Q: The target is an Hpt domain-containing protein from Bacillota, possibly one domain of it: MDKMVLVDAGIDYDGGLKRCLNDTSLYERVLCKFPGDKSYSKIVEALESADAKAAFEAAHTLKGVSANLGLTDLYDSVFPLVEELRNASDTGGAAPLMPSVTSNYERVIKALEAAQ

The starting design is an 86-residue minibinder: SLEAYIREFIRLAYEILEVNQSEDALSFIMRQLEIARRILERGSERDLRRLVRLLERLLEAARAGDPEAEEEVEEEAEELEREVRQ

The predicted pose of the binder on its target:
Amino acid sequence: MDKMVLVDAGIDYDGGLKRCLNDTSLYERVLCKFPGDKSYSKIVEALESADAKAAFEAAHTLKGVSANLGLTDLYDSVFPLVEELRNASDTGGAAPLMPSVTSNYERVIKALEAAQ
Amino acid sequence: SLEAYIREFIRLAYEILEVNQSEDALSFIMRQLEIARRILERGSERDLRRLVRLLERLLEAARAGDPEAEEEVEEEAEELEREVRQ
Repeated sequence: MDKMVLVDAGIDYDGGLKRCLNDTSLYERVLCKFPGDKSYSKIVEALESADAKAAFEAAHTLKGVSANLGLTDLYDSVFPLVEELRNASDTGGAAPLMPSVTSNYERVIKALEAAQ
Repeated sequence: SLEAYIREFIRLAYEILEVNQSEDALSFIMRQLEIARRILERGSERDLRRLVRLLERLLEAARAGDPEAEEEVEEEAEELEREVRQ
């Protein structure tokens, strides 16, 4: 994979590589799993249904996956979404946070699919 | 040696992710990578060997399509993690 393409997409390549014991093949295998992750689509679906608990659970999952894979820009945008939805009674506070989450998610997906 | 077990751990992690497409497998492997890094900080060849053995069994279970065996390995991995964190 082209490291600079991934870095430009908001991926902390060196940090993710370190998490994978500096083995490039393993880290790239881990990254290639991300397009199959359903957490982002579950956030969107939960918000469309006004289901704050489901939205929190999906956002919390996406945050964890982003941290594990070194998806730093996505992680940074999902973090405040998780806190907004924590113990929330409604989903209204998520709307202003979603443009950044969507933008960062789509950049990562585009970069990873192009690198395959 | 410690290096030999690290290489075997990396090989096994890669193979598990090739045969198991689930998000649960990805999360599990990333967790084991964290535990492996902690074991390496201590230099415990014994604990790394134990982790390698667990991944060997997980790979066998995944190839056999045996989710009960996978769950047993995952429970044992949690016990090893608790020991390493002490």

Where do they meet?

A: The structures and outcomes here are all computed predictions, judged at the binding interface, rather than measurements. The target offers a mostly helical surface where hydrophobic C20, L21, L26 and V30 lie among charged R19, R29, K33 and D37. The binder meets it with F9, I10, A13, Y14, L17 and E18 from helix 1, a loop carrying Q21 and E23, and L26, M30, L33 and R37 from helix 2. Mutations are named by binder position, and each candidate is compared with its parent sequence, the best design so far.

Q: What happens with I6V, E23I and M30Q?

A: The modelled interface deteriorates sharply. In helix 2, Q30 still touches target N68 but loses methionine's contact with target V30, plausibly because an amide suits that nonpolar spot poorly. I23 removes a negative charge near target D37, and position 6 makes no lasting contact either way. Binder L17 also lets go of target R29.

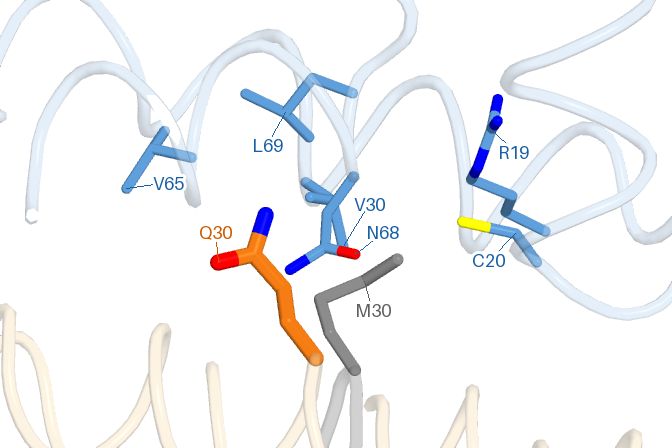
M30Q near target C20, V30 and N68, with the old side chain gray, the new one orange and target residues blue. These views use one predicted model apiece and draw its polar contacts as dashes; the text goes by what most predictions agree on, which may be fewer bonds.

Q: And L17F with L26M?

A: This pair makes the modelled interface deteriorate. Binder L17 lay against target R29 and K33, hydrogen-bonding to both through its backbone; F17 touches target V30 and K33 without those bonds. Binder M26 trades target K33 for L69, and binder Q21 loses its hydrogen bond to that lysine.

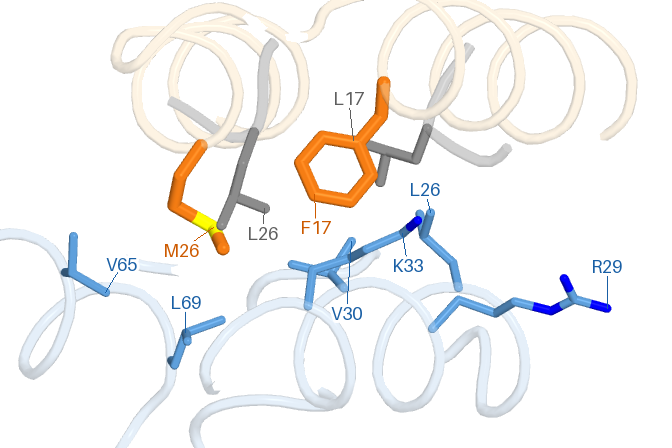
L17F and L26M beside target R29, V30, K33 and L69.

Q: What about Y14F, L17F and M30H?

A: The deterioration in the modelled interface is large. The binder cannot be placed reliably, so there are no new contacts to interpret. All three original residues touched the target, with Y14 lying across its S25, L26 and R29.

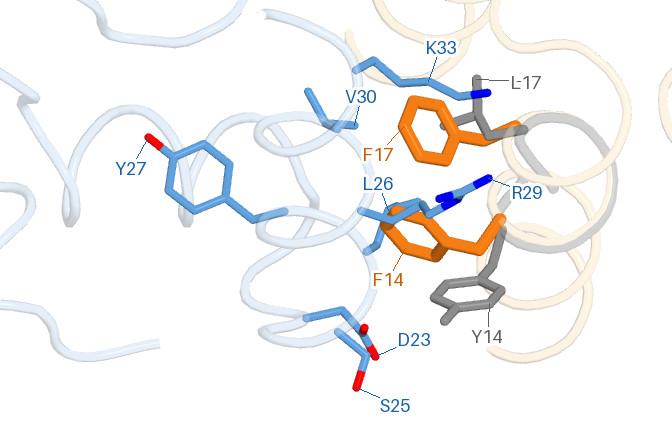
L17F and Y14F laid onto the parent's pose, near target S25, L26, R29 and K33.

Q: How do Y14F and L17K fare?

A: The modelled interface deteriorates greatly. K17 holds no lasting contact, perhaps because its positive charge is unwelcome beside target R29 and K33. The binder shifts: F14 leaves target S25 and reaches V30 and K33, while binder F9 and I10 come away from target L21.

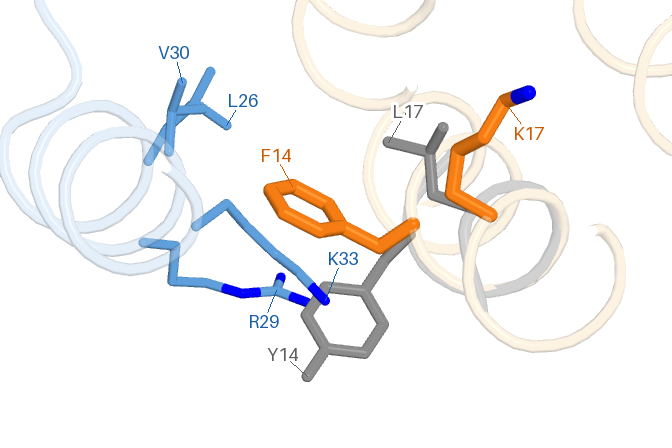
Y14F and L17K near target L26, R29, V30 and K33, with the old binder laid onto the new pose.

Q: What do L17M and L26T do?

A: They cause the modelled interface to deteriorate markedly. M17 keeps the backbone bond to target R29 and touches target V30, but loses K33. The smaller, more polar T26 retains only target K33, and binder Y14 slips off target L26. Thinner hydrophobic coverage may contribute.

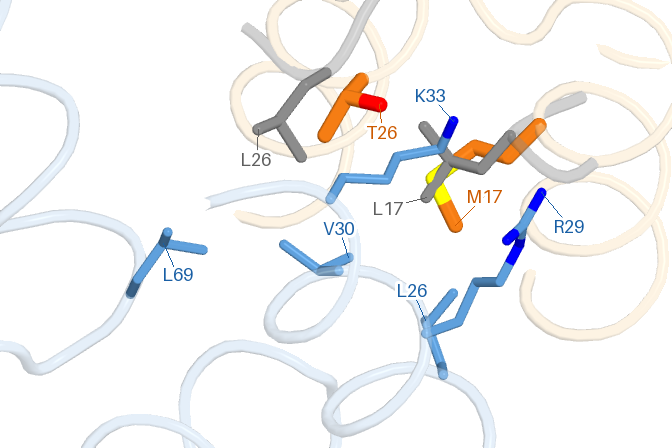
L17M and L26T beside target L26, R29, V30 and K33.

Q: Take A13I, E18M and M30H.

A: Here the modelled interface deteriorates severely. I13 touches target L26 as alanine did, while M18 only grazes target R29 and gives up a complementary charge. H30 leaves target V30 and hydrogen-bonds to target N68 and the backbone of G64. However, the pose moves, and the bonds from binder L17 to target R29 and binder Q21 to target K33 break. New hydrogen bonds alone do not ensure a gain.

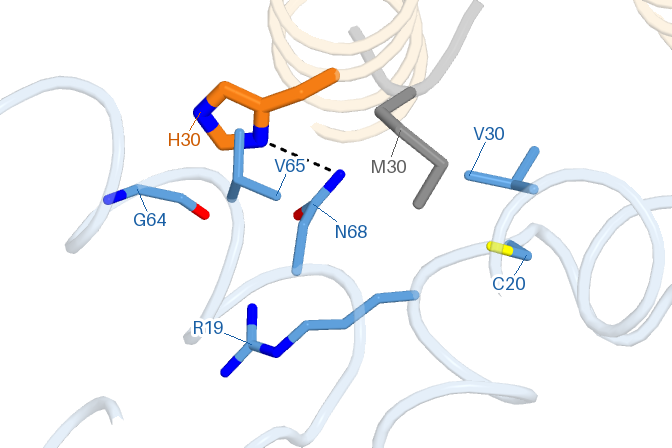
M30H among target V30, G64, V65 and N68.

Q: And A13R with M30L?

A: The modelled interface deteriorates a great deal, and no dependable pose emerges. Arginine is far bulkier than the alanine that faced target L26, and leucine branches where methionine reached target V30 and N68, but the cause remains uncertain.

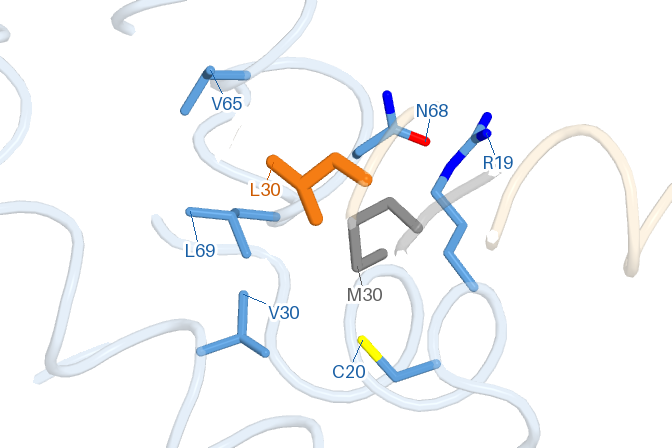
M30L near target C20, V30, V65 and N68.

Q: What comes of A13N and L17I?

A: The result is a deterioration of the modelled interface. Polar N13 only brushes target L26, which binder I10 also leaves. I17 stays against target R29 and K33 but keeps its backbone bond only to K33. Binder Y14 gains a hydrogen bond to target D23, and binder E23 a salt bridge to target K42, apparently too little to compensate.

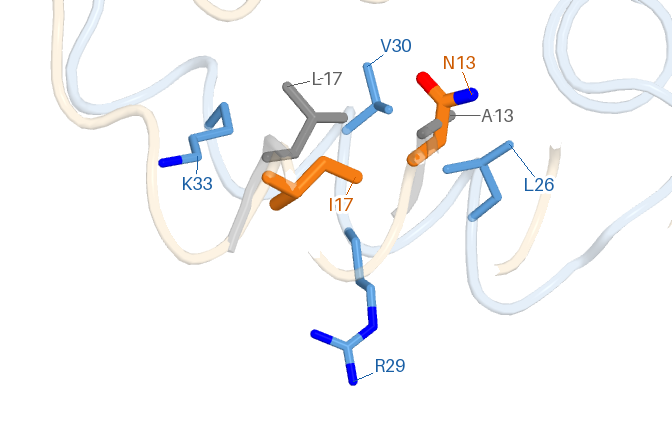
L17I and A13N beside target L26, R29, V30 and K33.

Q: What about A13G and R37Y?

A: With these, the modelled interface deteriorates steeply, and the binder's placement is too uncertain to read. In the parent, R37 lies along target R19 and L21 and hydrogen-bonds to the backbone of R19. Tyrosine may not reproduce that reach, and glycine tends to destabilize helices, so either could be responsible.

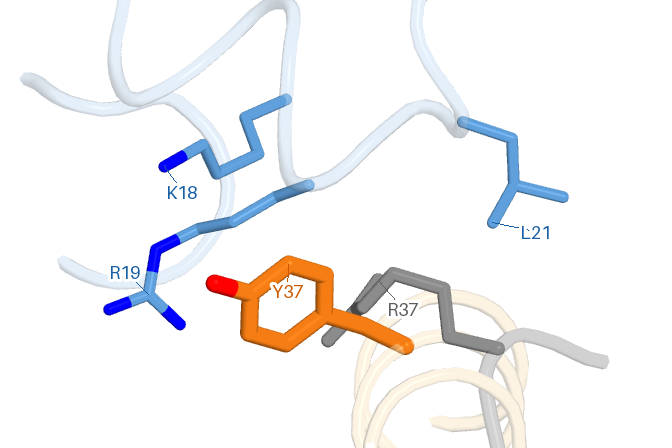
R37Y near target K18, R19 and L21.

Q: How about A13R, Q21D and L40Y?

A: The modelled interface deteriorates. R13 does fit against target L26 here. In the loop, D21 loses glutamine's hydrogen bond to target K33 despite its attractive charge, and Y40 loses leucine's faint contact with target L21. Binder L26 also moves from target V30 to F34.

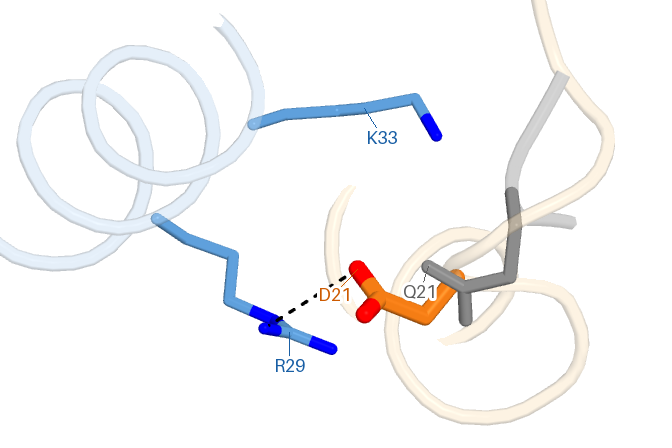
Q21D beside target R29 and K33.

Q: What follows from I6V, L17F and L40I?

A: The modelled interface is essentially unchanged. V6 stays clear of the target. F17 lacks the backbone bonds but covers target R29, V30 and K33, and I40 settles against target L21. Binder L26 and M30 gain target L69 and C20 respectively, while binder I10 and A13 leave target L26. Gains and losses seem to cancel, so phenylalanine at 17 can be tolerated.

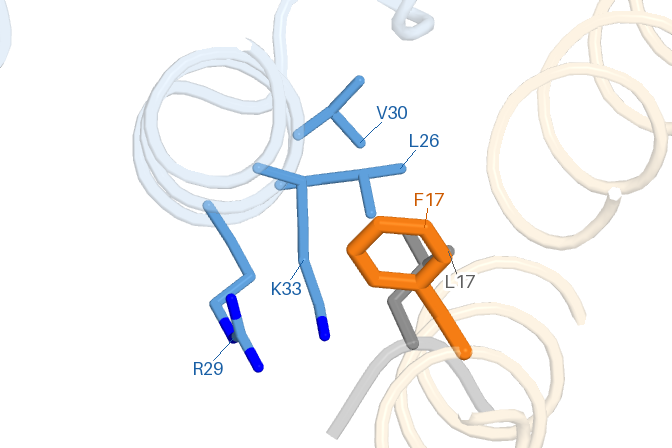
L17F against target L26, R29, V30 and K33.

Q: And F9H with Q21N?

A: A large deterioration shows in the modelled interface. N21 preserves the hydrogen bond to target K33, but H9 hardly reaches target L21, which probably prefers the more hydrophobic phenylalanine. Binder Y14 gains a bond to target R29, yet binder L17 leaves that arginine, and binder R37 loses its bond to the backbone of target R19.

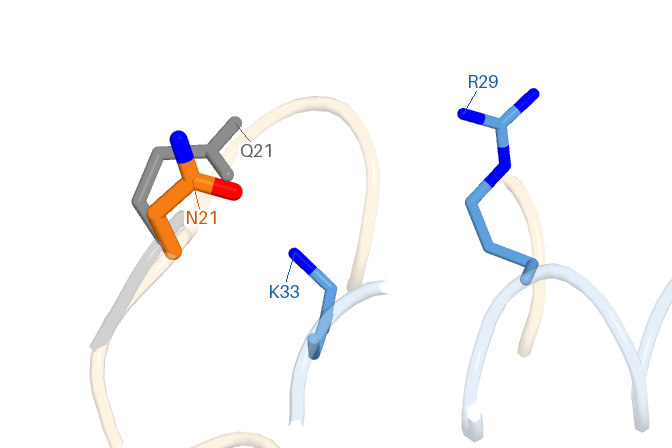
Q21N beside target R29 and K33.

Q: What do I6Q and L26V do?

A: The modelled interface improves, and this candidate becomes the parent sequence. Q6 lightly touches target L21, where isoleucine had no lasting contact. V26 keeps target K33 but gives up V30, and binder L17 no longer leans on K33. Meanwhile binder M30 gains target C20, and binder L40 closes on target L21. A shorter nonpolar side chain at 26 may let helix 2 settle better, though neither mutation appears alone.

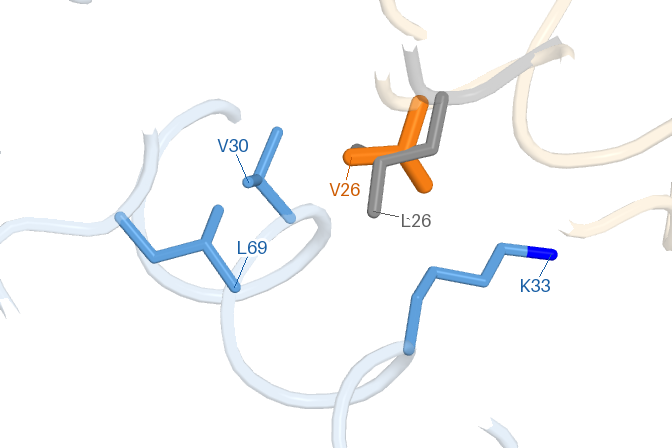
L26V near target V30, K33 and L69.

Q: On that parent, what about L17W and Q21Y?

A: They make the modelled interface deteriorate. W17 turns to target L26 and V30, giving up R29 and the backbone bond to K33. Y21 spreads over target V30, K33 and F34, bonding to the backbone of V30 instead of to K33. Binder A13 and Y14 lose target L26 and S25 respectively, suggesting that the large rings displace helix 1.

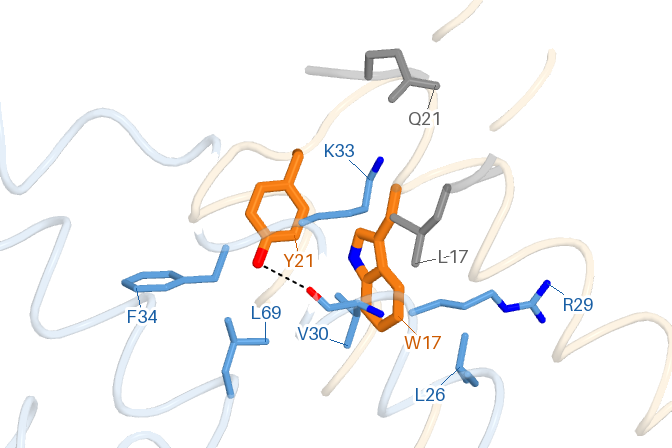
L17W and Q21Y among target L26, V30, K33 and F34.

Q: And Q6D with E23A?

A: The modelled interface deteriorates substantially. D6 forms a salt bridge with target R19, while A23 touches target K38 but lacks glutamate's bond to its backbone and contact with target D37. The binder repositions, L17 loses its hold on target R29 and K33, and binder R37 no longer bonds to target R19. The salt bridge may come at the expense of the original fit.

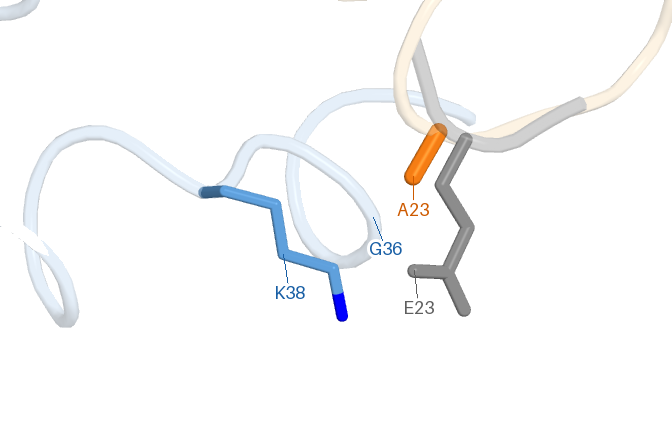
E23A near target G36 and K38, with the old binder laid onto the new pose.

Q: What happens with S27P, M30V and L33I?

A: Together they improve the modelled interface, and all three carry into the new parent sequence. S27 only skimmed target N68, whereas P27 rests against target D37, T61 and V65; proline is often tolerated near a helix's start. Binder V30 keeps target N68 and trades R19, C20 and V30 for L69. I33 retains target C20 and L26 but leaves L21. Binder E23 exchanges its closeness to the like-charged target D37 for a salt bridge with K42, while binder Q21 loses its bond to target K33. Compact side chains seem to reseat helix 2, though the credit cannot be divided.

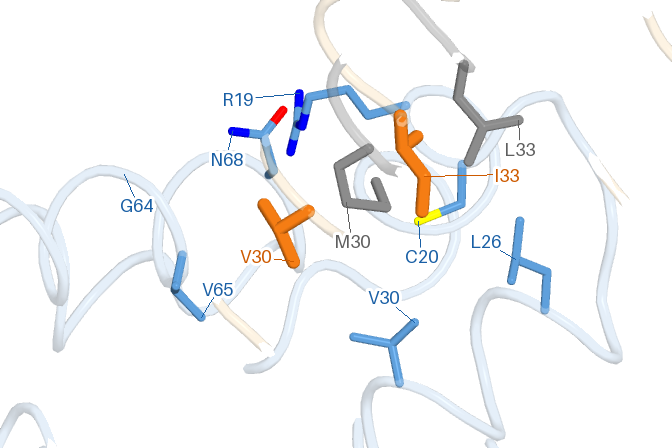
M30V and L33I near target C20, L26, V30 and N68.

Q: How do Y14I and R38A fare?

A: The modelled interface holds about level, so the parent stays. I14 keeps target S25 and L26 but loses R29, and position 38 has no lasting contact before or after. Binder E34 gains a hydrogen bond to target N68, while binder A13 and I29 lose target L26 and V30 respectively.

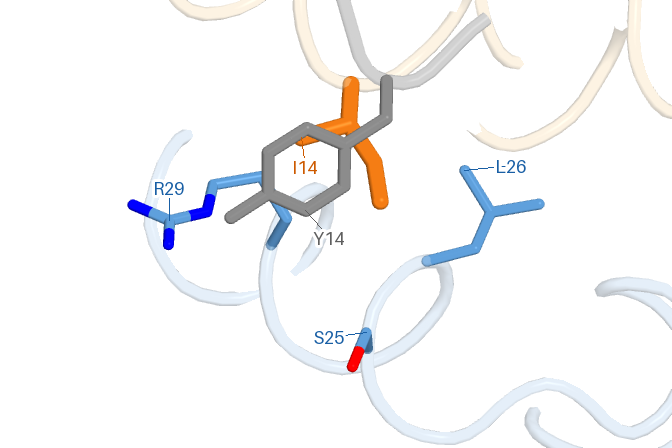
Y14I beside target S25, L26 and R29.

Q: And Y14I with Q21R and L55M?

A: There is no appreciable change in the modelled interface, and the parent is retained. I14 covers target S25, L26 and R29 as tyrosine did, suggesting that the ring is dispensable here. Positions 21 and 55, the latter in helix 3, stay off the target. Binder A13 and I29 again lose their contacts.

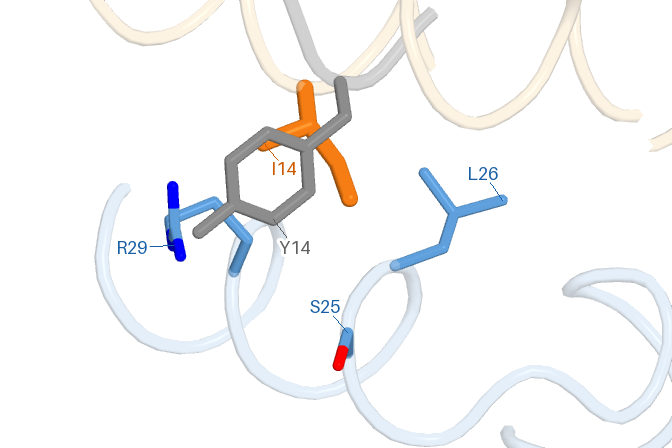
Y14I against target S25, L26 and R29.

Q: Which design is best overall?

A: The one carrying I6Q, L26V, S27P, M30V and L33I. Its modelled interface is confidently predicted and greatly improved over the start.

Its sequence is: SLEAYQREFIRLAYEILEVNQSEDAVPFIVRQIEIARRILERGSERDLRRLVRLLERLLEAARAGDPEAEEEVEEEAEELEREVRQ

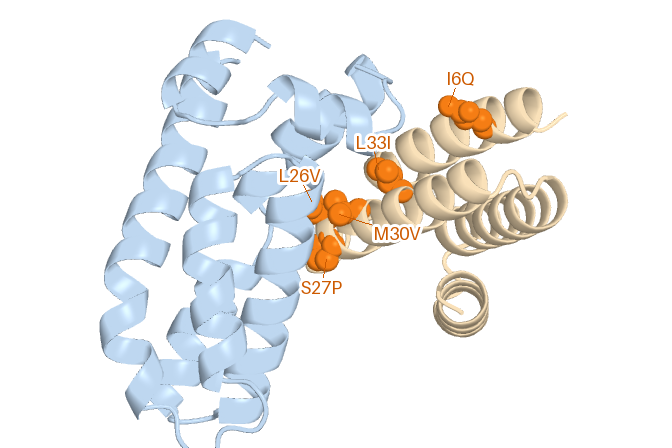
The whole final complex, with the target pale blue, the binder pale orange and side chains that differ from the start as orange spheres.

Q: What does this target want from a binder?

A: On helix 1, the predictions favor hydrophobic side chains over target L21 and L26: F9, I10, a small A13, and tyrosine or isoleucine at 14. Binder L17 covers target R29, V30 and K33. Acidic side chains complement the basic residues, with binder E18 pairing with target R29 and binder E23 with target K42.

On helix 2, they favor compact nonpolar side chains. Binder V26 and P27 meet target D37 and V65, binder I29 meets target V30, binder V30 meets target N68 and L69, and binder I33 meets target C20 and L26. Binder R37 supplies hydrogen bonds to target N68 and the backbone of R19, with binder L40 against target L21.

The predictions lean against polar replacements at binder positions 9, 26 and 30, lysine or tryptophan at 17, and replacing A13, E23 or R37, although those mutations always come in combination. Above all, they disfavor gaining an isolated hydrogen bond or salt bridge while helix 1 loses its seat on target L21, L26 and R29.